User: The target is a bacterial RNA-binding protein: MTSENYLSQTRELAGVPVNVTSYKIGDRFYCHVSSVDPGATIARVEAASSAAAETLALGKAAARLSGKRG

The starting design is an 87-residue minibinder: SITYYLIDEDDEEHEFSSIKEAVDFAIELMKKNGVKSAKISVFTDKGWLATIIIRLNKDGSIKSVLVKDSKSGKEYYYDDYLKRLLN

The two are predicted to dock like this:
Amino acid sequence: MTSENYLSQTRELAGVPVNVTSYKIGDRFYCHVSSVDPGATIARVEAASSAAAETLALGKAAARLSGKRG
Amino acid sequence: SITYYLIDEDDEEHEFSSIKEAVDFAIELMKKNGVKSAKISVFTDKGWLATIIIRLNKDGSIKSVLVKDSKSGKEYYYDDYLKRLLN
Repeated sequence: MTSENYLSQTRELAGVPVNVTSYKIGDRFYCHVSSVDPGATIARVEAASSAAAETLALGKAAARLSGKRG
Repeated sequence: SITYYLIDEDDEEHEFSSIKEAVDFAIELMKKNGVKSAKISVFTDKGWLATIIIRLNKDGSIKSVLVKDSKSGKEYYYDDYLKRLLN
């Protein structure tokens, strides 16, 4: 099964340029956030909708980039 | 604590607490997928620390393991970065 509804955008998150990539495989929606330089994945989620996947992925990535633990 | 993070070919997340385990996994993943490069995101409790960039030769041996610091953008050889983590 191939991906559908592929979309990739560059944004700034926690002061870091990131690529936000969204797509659908079957009934599942995915979003992952990667650094623009050097292009490594920061966070990835699966959700029941494209909007939910994007929201969760951005939140998870922002926490990892800024260290919002403890 | 330090977390080494990457995704596999099925977009499943893999996290490691050891750089050796993360690098070994990345190399096996590259060989499995027939690619010559992989990147590992490195996170701490204070945020994004670095990215590890691994490249293989045609024969599957390690060509280079570089670490790019997220704040400075400076690259270090693997051995130099290990010294920084142990201190």

How does it sit on the target?

Expert: It binds in the model mainly through its strands. Binder Y5, I7 and F43 cover target T41, I42 and R64, while binder W48 rests against target V16, S35 and L65. Binder K39, T51, I53 and K68 surround target P38, and binder E13 and E15 form salt bridges with target R64. All structures and binding effects here are computed, and none has been tested experimentally.

User: What does the binder swap E12->K do?

Expert: It is predicted to be neutral, so the starting design remains the reference, the best design so far. Neither side chain at this loop position holds a steady target contact, which probably explains why reversing the charge is tolerated.

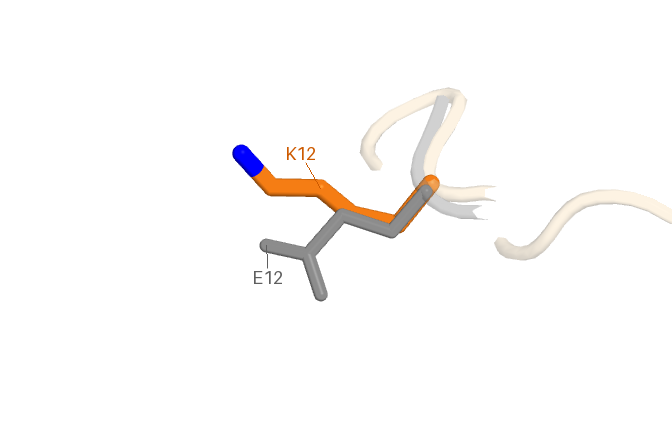
E12->K has no target residue near enough to draw; close-ups show old side chains in gray, new ones in orange and target residues in blue. These views use one predicted model apiece and draw its polar contacts as dashes; a bond that most other predictions lack is treated as absent in the text.

User: What about W48->T?

Expert: This variant scores below the reference. On strand 4, tryptophan supplements its packing with backbone hydrogen bonds to target R64 and L65. Threonine yields no reliable pose, perhaps because it is too small to cover that largely nonpolar patch.

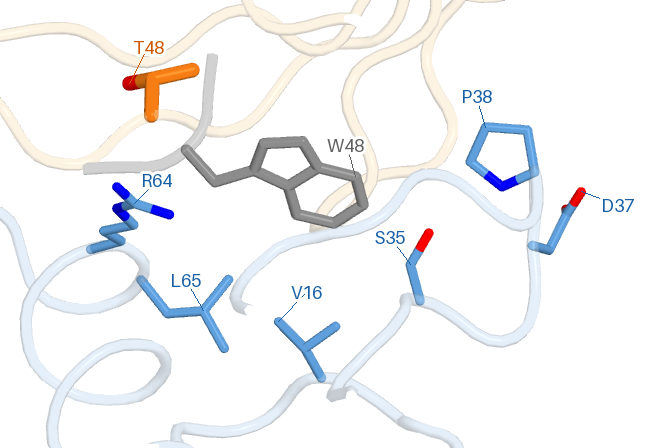
W48->T is shown with target V16, S35, R64 and L65.

User: And W48->F?

Expert: Computed binding goes down, and the binder's placement is uncertain. Phenylalanine is aromatic too, but its smaller ring apparently cannot replace tryptophan in this design.

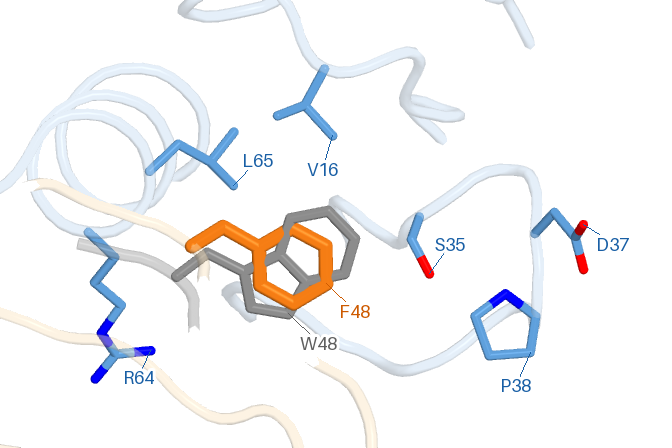
W48->F appears beside target V16, S35 and L65.

User: How does W48->N fare?

Expert: It is predicted to be strongly deleterious. No dependable complex emerges, and a small polar amide seems a poor partner for target V16 and L65.

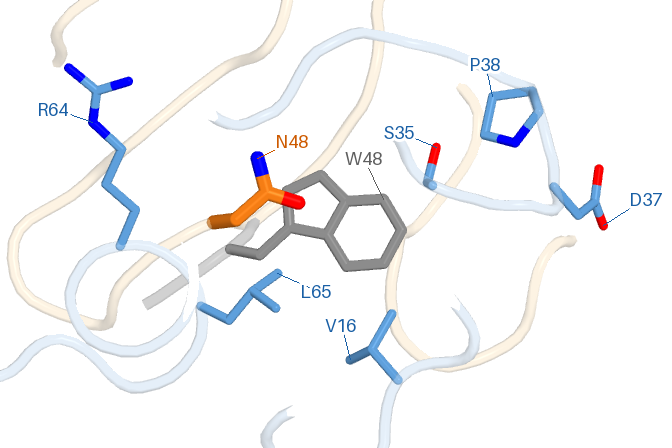
W48->N is overlaid on the reference pose near target V16, S35 and L65.

User: What happens with E13->K?

Expert: It scores far below the reference. The loop glutamate forms salt bridges with target K60 and R64 and a hydrogen bond to the target's R44 backbone. Lysine gives no settled pose, plausibly because these basic residues repel it.

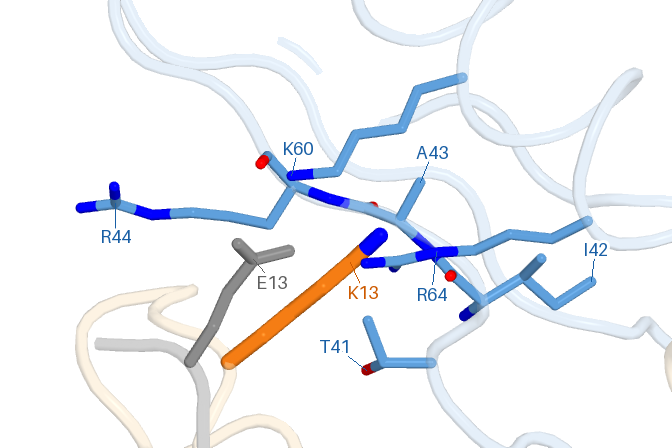
E13->K is laid onto the reference pose with target R44, K60 and R64.

User: And Y5->K?

Expert: Computed binding drops sharply. The strand 1 tyrosine lies against target T41, I42 and R64, whereas the lysine variant cannot be placed reliably. Losing the ring and adding positive charge near arginine may both contribute.

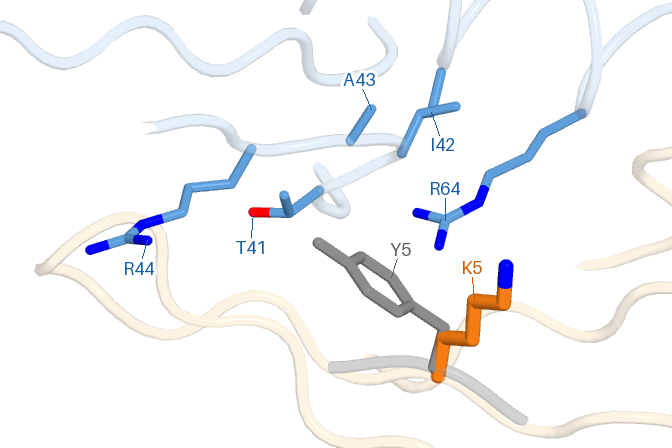
Y5->K is overlaid on the reference pose beside target T41, I42 and R64.

User: What does T51->M do?

Expert: The swap is predicted to be highly deleterious. Threonine on strand 4 touches target P38; with methionine, the pose is uncertain. The longer side chain may fit poorly there.

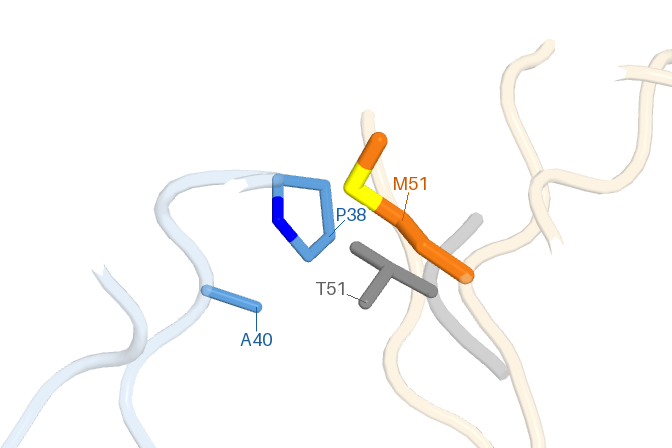
T51->M is shown with target P38 and A40.

User: How about G47->E?

Expert: This variant falls far below the reference, still the starting design. The loop glycine only grazes target R64 through G67. Glutamate leaves no trustworthy pose, possibly because the loop needs glycine's small size or backbone freedom.

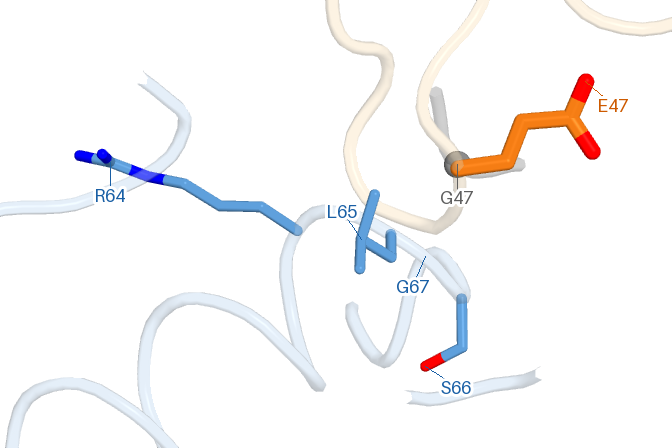
G47->E is laid onto the reference pose by target R64, L65, S66 and G67.

User: What if I2->G and W48->F come together?

Expert: The pair is predicted to be beneficial, and both enter the new reference. Binder F48 keeps the packing against target V16 and L65 and the backbone bond to the latter, but loses target S35 and the bond to R64. The pose shifts: binder Y5 leaves target T41, I42 and R64 for R69, and binder I7 reaches target R64.

Since W48->F alone scores lower, I2->G appears to make the difference in this pairing. The contacts do not explain how, as loop position 2 has no steady target contact in either form.

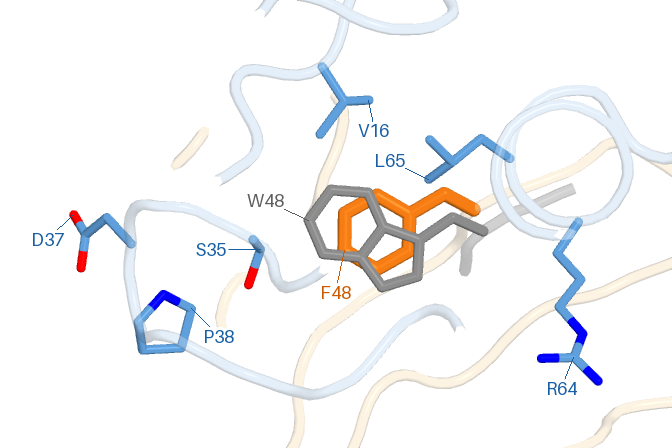
W48->F, from the paired swaps, appears with target V16, S35, R64 and L65.

User: What does D11->G do from there?

Expert: Computed binding goes up, and the swap is kept. The loop aspartate touches target A43 and R44, bonds to the latter's backbone and forms salt bridges with target K60 and R64. Glycine makes only a backbone hydrogen bond to target R64. Binder E13 and E15 also lose salt bridges, but binder I7 gains packing on target T41 and I42, which may outweigh the losses.

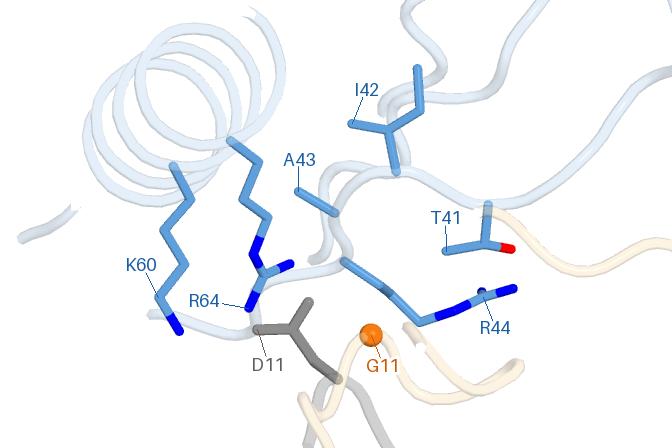
D11->G is shown with target A43, R44, K60 and R64.

User: And D24->N?

Expert: Computed binding is about unchanged, so the reference stays. This helix position has no lasting target contact with either residue, so its charge probably matters little.

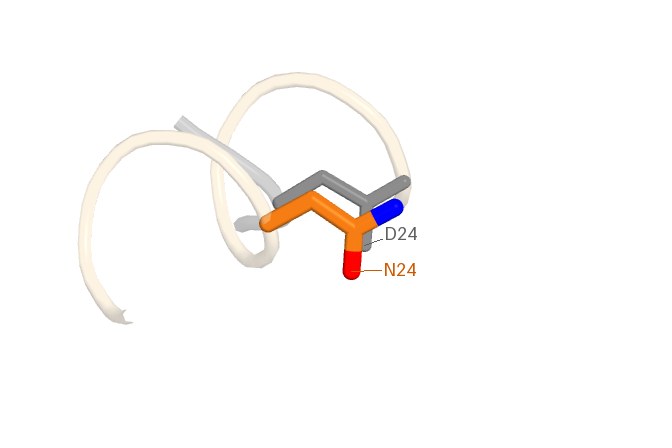
D24->N appears with no target residue close enough to draw.

User: How does I7->V fare?

Expert: It scores above the reference and replaces it. Valine on strand 1 touches target T41, I42 and R64, just as isoleucine does, and binder E13 regains its salt bridge with target R64. The shorter side chain may leave that arginine room to adjust.

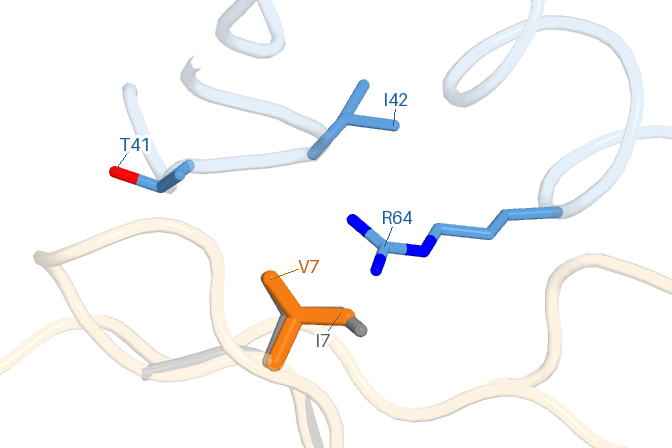
I7->V sits beside target T41, I42 and R64.

User: What about Y5->E?

Expert: It is predicted to be strongly deleterious. Tyrosine now rests on target R69, while glutamate merely brushes target R64. Binder G11 loses its hydrogen bond to target R64, and binder E13 its salt bridge with target R69. With both charges faring badly here, the ring probably matters, for packing or for supporting the strand.

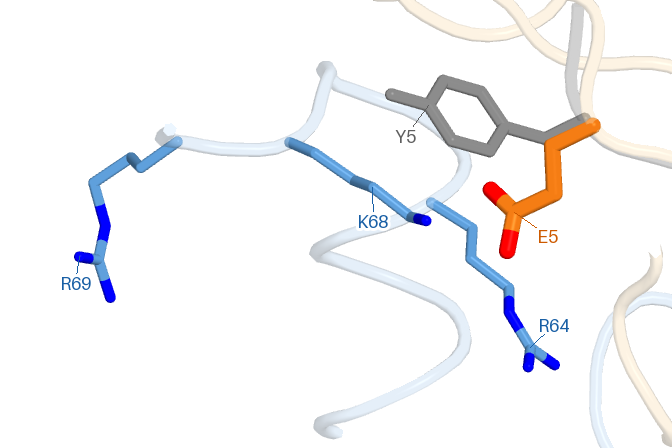
Y5->E is shown with target R64, K68 and R69.

User: What happens with E9->I?

Expert: Computed binding rises, making this variant the reference. Glutamate makes a backbone hydrogen bond to target R44, whereas isoleucine has no steady target contact. The pose shifts, however: binder Y4 takes over target R69 from binder Y5, and binder L6 takes over target T41 and I42 from binder V7. The benefit may come indirectly, from this loop swap repositioning strand 1.

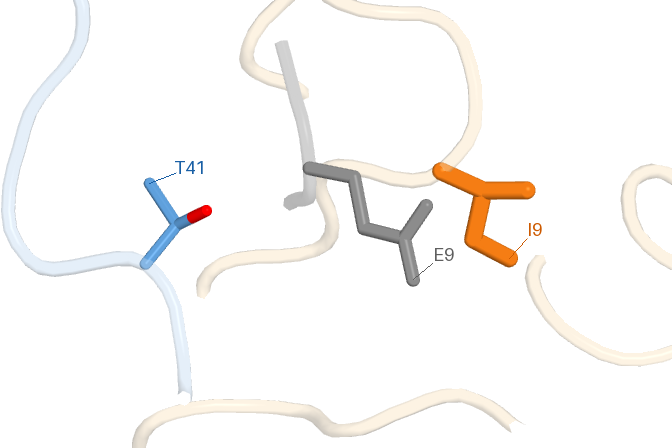
E9->I appears near target T41.

User: And D8->T with S41->E?

Expert: Together they score far below the reference. Binder D8, in a loop, hydrogen-bonds to target T41 and forms a salt bridge with target R44; binder S41, on strand 3, bonds to the target's T41 backbone. The variant has no reliable pose. A lost salt bridge or crowding could be responsible, but neither swap is tried alone.

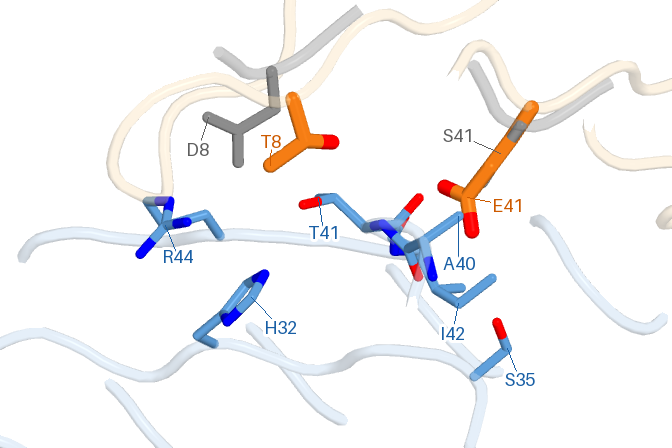
D8->T and S41->E are overlaid on the reference pose with target A40, T41, I42 and R44.

User: What does T51->W do?

Expert: Computed binding goes down steeply. Threonine touches only target P38, while tryptophan also reaches target S35, D37 and A40, hydrogen-bonding to the serine. Yet binder F48 loses target S35 and I42, and binder E13 loses its packing on target A43. As with methionine, extra bulk seems to disturb the surrounding fit.

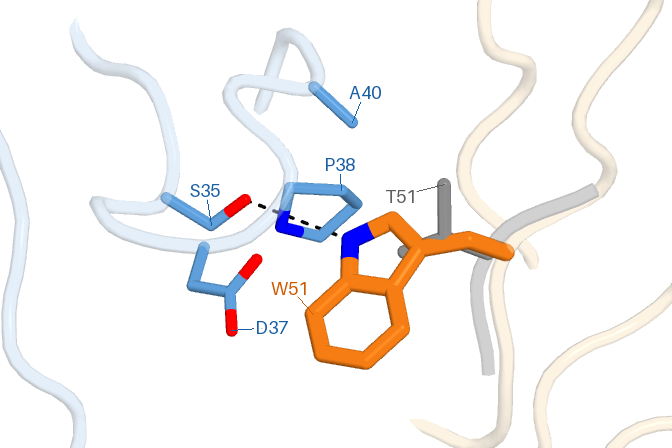
T51->W is shown with target S35, D37, P38 and A40.

User: Which design is best overall?

Expert: The one carrying I2->G, I7->V, E9->I, D11->G and W48->F, which scores far above the start and has a confidently modeled interface: SGTYYLVDIDGEEHEFSSIKEAVDFAIELMKKNGVKSAKISVFTDKGFLATIIIRLNKDGSIKSVLVKDSKSGKEYYYDDYLKRLLN

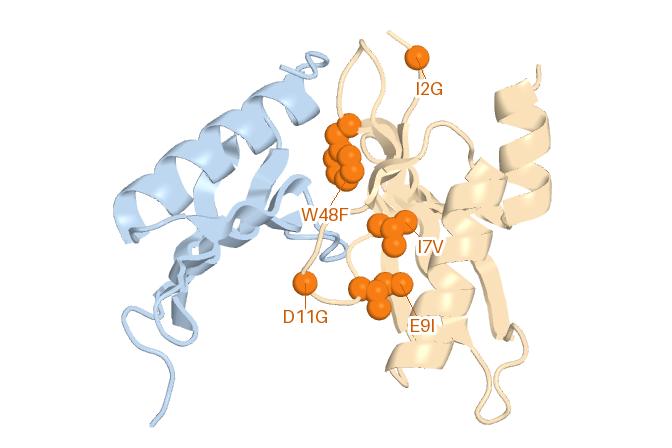
The final complex shows the target in pale blue, the binder in pale orange and side chains changed from the start as orange spheres.

User: What does this target want from a binder?

Expert: The predictions favor nonpolar packing bordered by acidic side chains. Binder L6 and F43 cover target I42 and R64, aromatic binder F48 covers target V16, S35, I42 and L65, and binder Y4 meets target R69. Acidic binder D8, E13 and E15 complement target R44, K60, R64 and R69. Binder S41 bonds to the target's T41 backbone, while compact T51 joins binder K39, I53 and K68 around target P38, with that last lysine pairing with target D37.

On the binder, the predictions disfavor positive charge at 13, bulk at 51, charged residues at 5, glutamate at 47, small polar residues at 48, and D8->T combined with S41->E. Context matters too: phenylalanine at 48 is favored only alongside glycine at 2, and loop swaps at 9 and 11 raise computed binding despite giving up direct contacts, so each swap is best judged by its effect on the whole interface.